Target, a DUF2267 domain-containing protein from Verrucomicrobiota: MDQFIESLSARLNVAPEAAREAVKILLQFAQKYAAGTDFEKLIAQIPGATELLSEPVKSEGSNPLGGLLGGFLGGQTADAAKAFANLQAAGLSTPQITAFVQAFVEKSREVAGPEVIDGVIAKIPALQAFLKTA

Starting nanobody (VHH): DVQLQESGGGSVQAGGSLTLSCTASGLSNIFNTMGWYRQAPGKERELIATIFLKEMKNYKDSVQGRFIITRDNTGDNTKSTVTLQMNRLKPEDTAVYYCNTVDWATDKQTWGQGTRVTVSS

The site combines helical target residues, including F84, I97 and F130, with loop residues such as P64, L65 and L73. All three nanobody CDRs reach this largely nonpolar surface. Numbering is sequential along each chain, and the baseline is the best design so far. All structures and outcomes are computed, and none is an experimental measurement.

## Design 1

L53W replaces a CDR2 leucine lying against target A129, F130 and T133. The substitution is strongly disfavored by the calculation. No reliable binding mode emerges, perhaps because the rigid indole is too bulky to fit beside this helix.

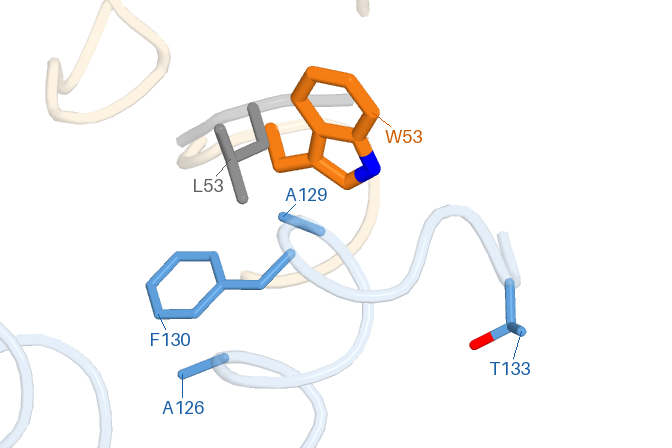
L53W near target A129, F130 and T133, with the old side chain gray, the new one orange and target residues blue. Each close-up shows one of several predicted models, with close polar atoms joined by dashes; a bond that most other predictions lack is treated as absent in the text.

## Design 2

W104F and T106L alter CDR3, where W104 covers target L65, A80, A81 and F84, and T106 has no persistent contact. Predicted binding is reduced. F104 keeps only A81 and F84, while L106 stays unengaged. Lost aromatic coverage may outweigh small gains elsewhere, although the substitutions are not separated.

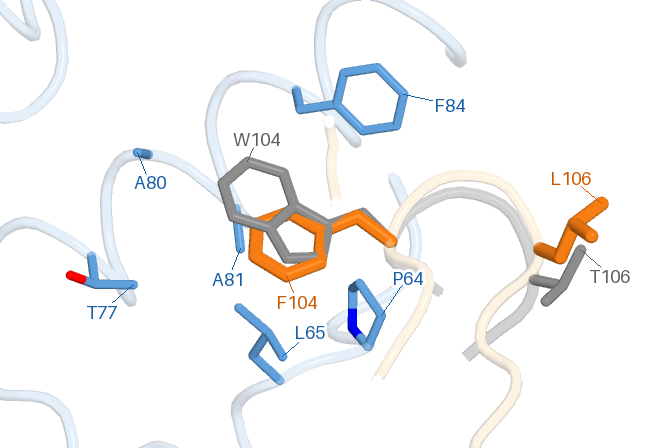
W104F and T106L, with target L65, A80, A81 and F84.

## Design 3

M56Y changes a CDR2 residue touching target Q76, T77, P125 and A126, and D107K reverses a CDR3 charge beside target P64. The pair is predicted to improve binding and becomes the baseline. Y56 hydrogen-bonds to Q76 and the A126 backbone, K107 reaches both S62 and P64, and the backbone of binder A105 gains a hydrogen bond to target Q88. Either substitution could be responsible.

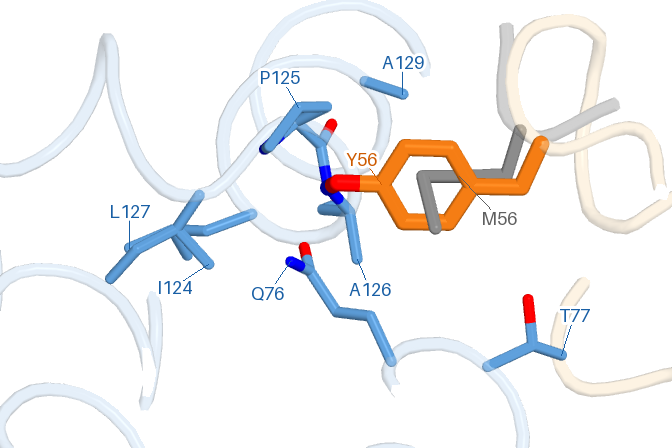
M56Y among target Q76, T77, P125 and A126.

## Design 4

N100Y enlarges a CDR3 residue with no lasting target contact, while K107M removes the charge next to target S62 and P64. Together they are expected to hurt considerably, and the complex cannot be modelled with confidence. The tyrosine might distort CDR3, or the lysine's charge might matter.

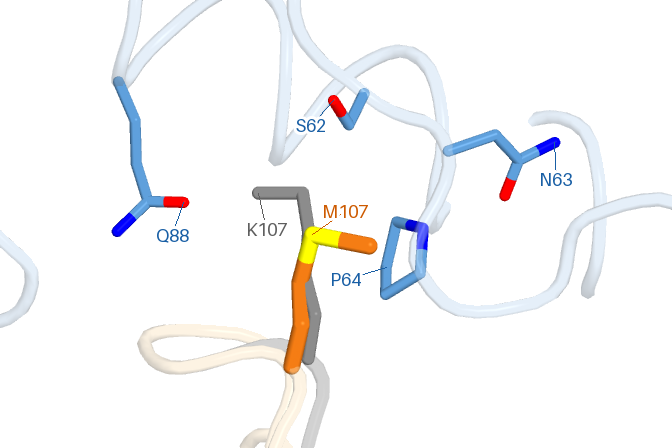
K107M beside target S62 and P64.

## Design 5

Y56R replaces the tyrosine bonded to target Q76 and A126. It comes with A105K, at an alanine that touches target F84 and bonds to Q88 through its backbone. Predicted binding falls sharply, leaving no dependable pose. Long, charged side chains may be costly to bury at either position.

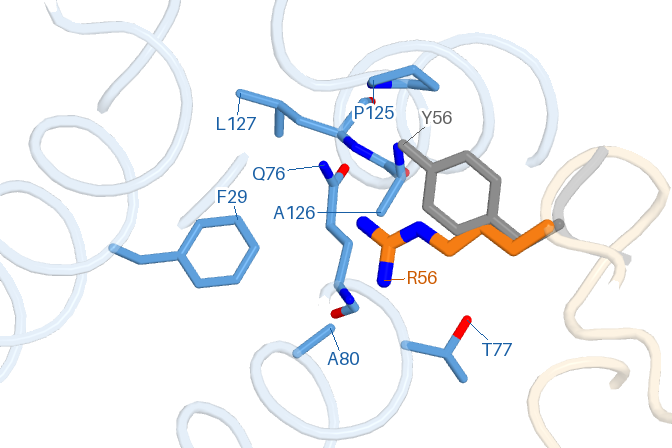
Y56R overlaid on the baseline pose, near target Q76, P125 and A126.

## Design 6

Binder E55 only grazes target A129, whereas W104 now spans P64, L65, A80, A81 and F84. The combination of E55I and W104V is heavily disfavored by the calculation, with no convincing placement. Valine probably leaves much of the tryptophan's space empty, though E55I may contribute.

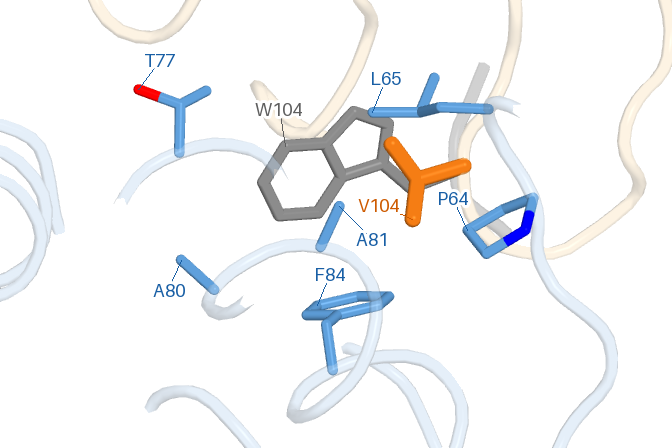
W104V with target P64, L65, A80, A81 and F84.

## Design 7

F31V shrinks the CDR1 ring nestled among target F84, T94, I97 and F130, and E55R reverses the charge near A129. This design is predicted to impair binding severely and has no well-defined pose. Valine may underfill the hydrophobic pocket. Arginine could also repel target K132, the salt-bridge partner of E55 in the starting design.

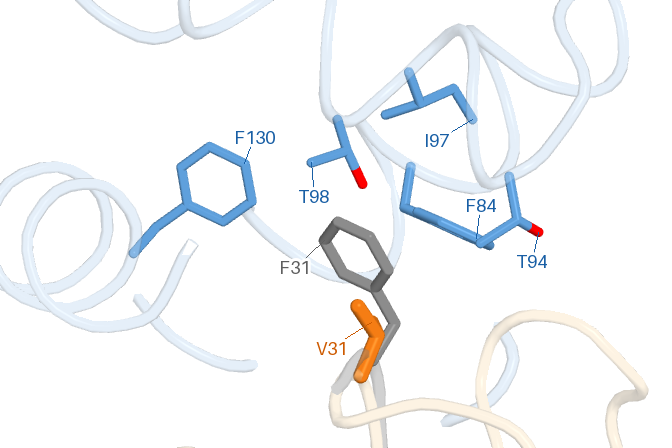
F31V overlaid on the baseline pose, among target F84, T94, I97 and F130.

## Design 8

F31K and E55W revisit the same pocket ring and peripheral glutamate. Predicted binding is greatly reduced, and the binder's position is again uncertain. Burying lysine among nonpolar residues is a plausible cause, but the effect of W55 cannot be separated from it.

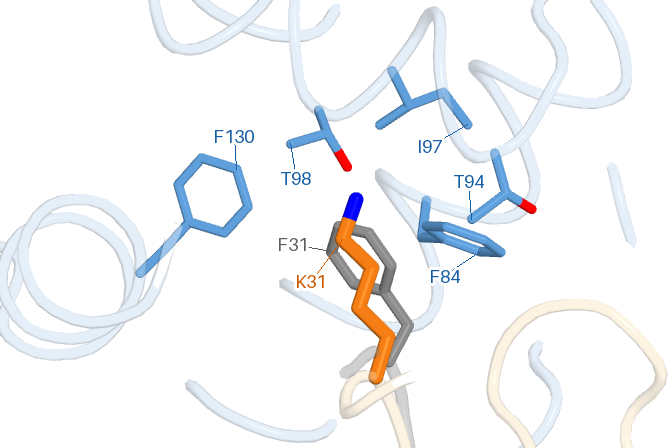
F31K overlaid on the baseline pose, among target F84, T94, I97 and F130.

## Design 9

K107E alone reverses the charge alongside target S62 and P64. It is expected to hurt markedly, yielding no trustworthy complex. Lysine is thus preferred to glutamate, but the contacts do not explain why: neither neighbor is charged, and the starting design accommodates aspartate here.

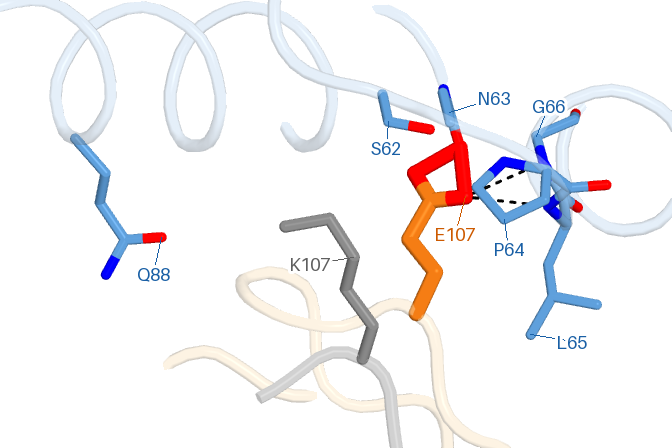
K107E near target S62, N63 and P64.

## Design 10

Y56F removes the hydroxyl from the residue bonded to target Q76 and A126, and N58F places a ring where asparagine touches target L73. Predicted binding is essentially unchanged, and the baseline is kept. F56 lies against P125, A126 and A129 without those hydrogen bonds, while F58 meets F72 and L73. The added packing may offset the loss, or the bonds may contribute little.

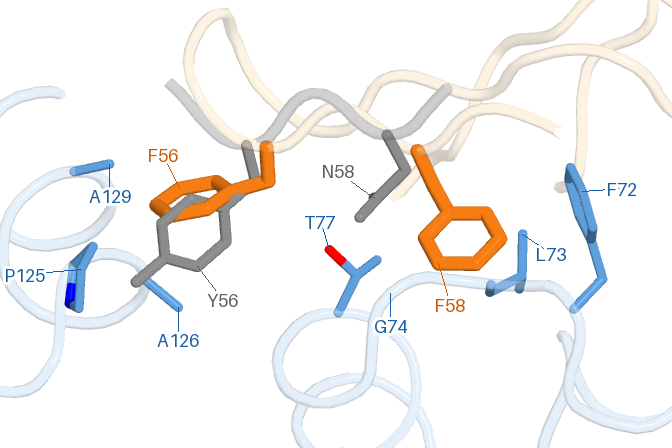
Y56F and N58F, with target F72, L73, P125, A126 and A129.

## Design 11

T50W enlarges a CDR2 residue that has no stable contact in the baseline, and Q109Y replaces one brushing target L68. The calculation strongly disfavors the pair. W50 meets F72, L73 and T77, and Y109 rests on L68 and hydrogen-bonds to its backbone. However, binder N58 loses L73 and A105 loses its bond to Q88, suggesting that the added bulk displaces existing interactions.

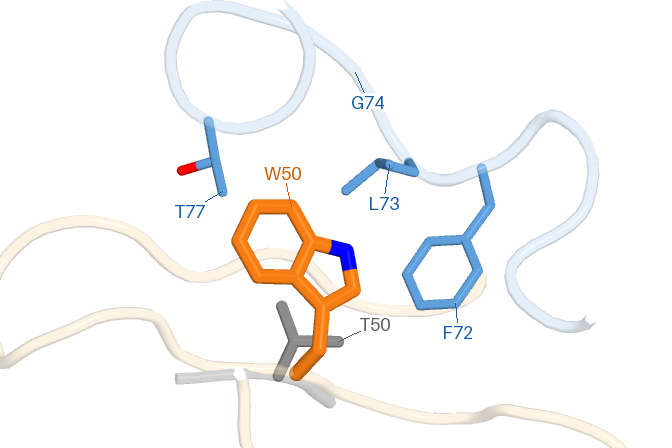
T50W against target F72, L73 and T77.

## Design 12

N29F replaces a CDR1 asparagine adjoining target T94. The substitution is predicted to impair binding. F29 keeps T94 and adds F84, while binder K107 loses S62. These changes offer no clear explanation for the decline.

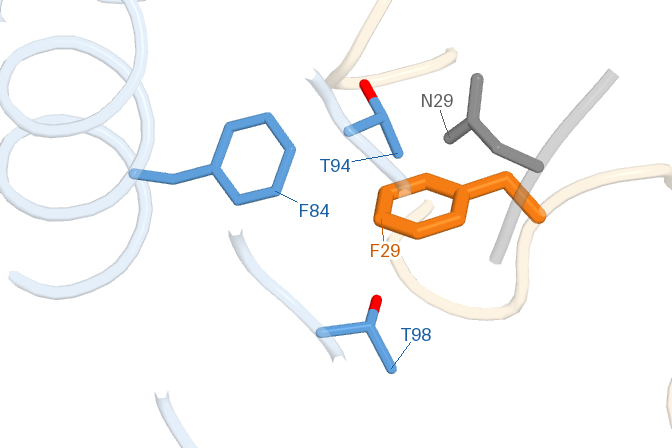
N29F near target F84, T94 and T98.

## Design 13

W104Y alone exchanges the indole covering target P64, L65, A80, A81 and F84 for a phenol. Predicted binding drops substantially. Y104 loses P64 and A80, and binder I30, Y56 and K107 also give up interactions. As with phenylalanine and valine, a smaller side chain seems unable to cover this patch.

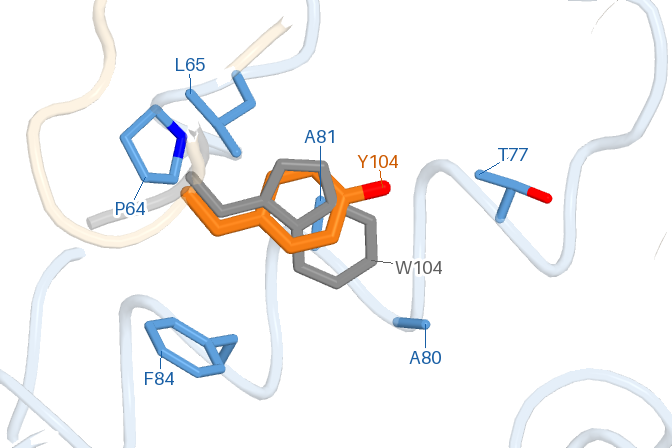
W104Y with target P64, L65, A80, A81 and F84.

## Design 14

L53M replaces the leucine that, in this baseline, rests against target A129. It is favored by the calculation and carried forward. M53 contacts A126 instead, although binder F31 loses T94 and A105 loses its bond to Q88. A flexible, unbranched chain may fit along the helix more easily than leucine or tryptophan.

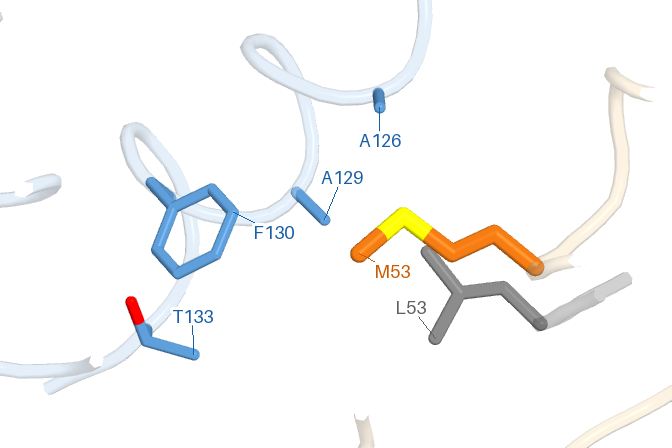
L53M beside target A126, A129, F130 and T133.

## Design 15

T33S trims a CDR1 residue skimming target L65 and T77, and Y56T shortens the residue that contacts Q76, P125 and A126. The pair is expected to hurt. S33 still skims L65. T56 touches T77 and keeps A126 and its backbone hydrogen bond, but appears too short to reach Q76 and P125.

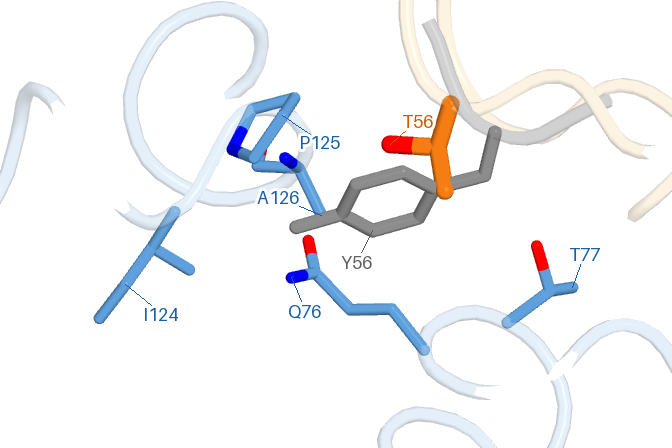
Y56T with target Q76, T77, P125 and A126.

## Design 16

T33S, again near target L65 and T77, is paired with Y56M, which restores the original residue beside Q76, P125 and A126. Predicted binding is improved, and both substitutions are retained. M56 contacts these same residues without the tyrosine's hydrogen bonds, and binder I30 gains T133 and A134. Because design 15 shares S33, methionine is favored over threonine, probably for its reach. The contribution of T33S itself is unresolved.

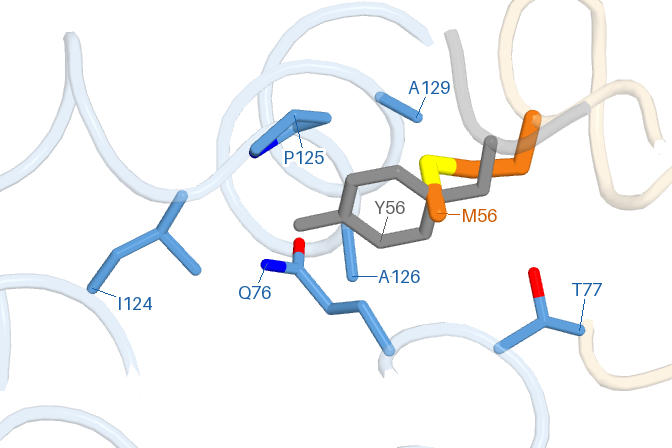
Y56M among target Q76, P125 and A126.

## Final design and target preferences

Design 16 is the best overall. It differs from the start by T33S, L53M and D107K, with a confidently modelled interface and much improved predicted binding.

Final sequence: DVQLQESGGGSVQAGGSLTLSCTASGLSNIFNSMGWYRQAPGKERELIATIFMKEMKNYKDSVQGRFIITRDNTGDNTKSTVTLQMNRLKPEDTAVYYCNTVDWATKKQTWGQGTRVTVSS

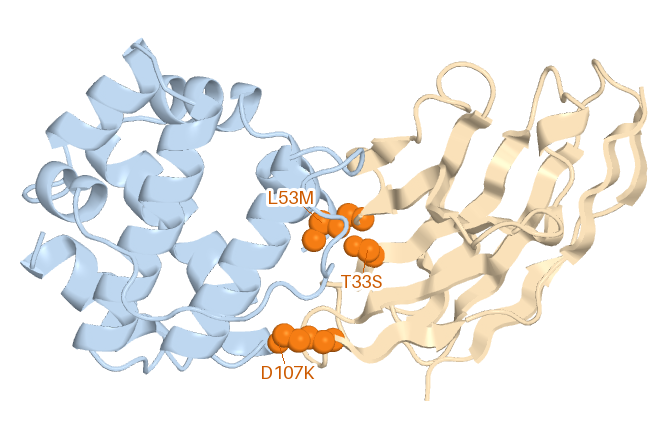
The final complex, with the target pale blue, the binder pale orange and side chains that differ from the start as orange spheres.

The predictions favor large aromatic residues on both sides of target F84. Binder W104 covers the patch from P64 and L65 to A80 and A81, and even tyrosine is a poor replacement. Binder F31 occupies the pocket lined by T94, I97 and F130, although its replacements were examined only alongside changes at position 55.

In CDR2, the calculations favor flexible nonpolar chains: M53 along target A129, F130 and T133, and M56 against Q76, P125 and A126. Aromatic residues are also tolerated at position 56, where hydrogen bonding appears dispensable. Lysine is preferred at binder position 107, beside target S62 and P64.

The predictions argue against tryptophan at binder position 53, glutamate at 107, phenylalanine at 29 and smaller side chains at 104. Less directly, they disfavor small or charged residues at 31 and 56, and added bulk at 50 together with 109. Across this site, a good fit appears to matter more than additional contacts.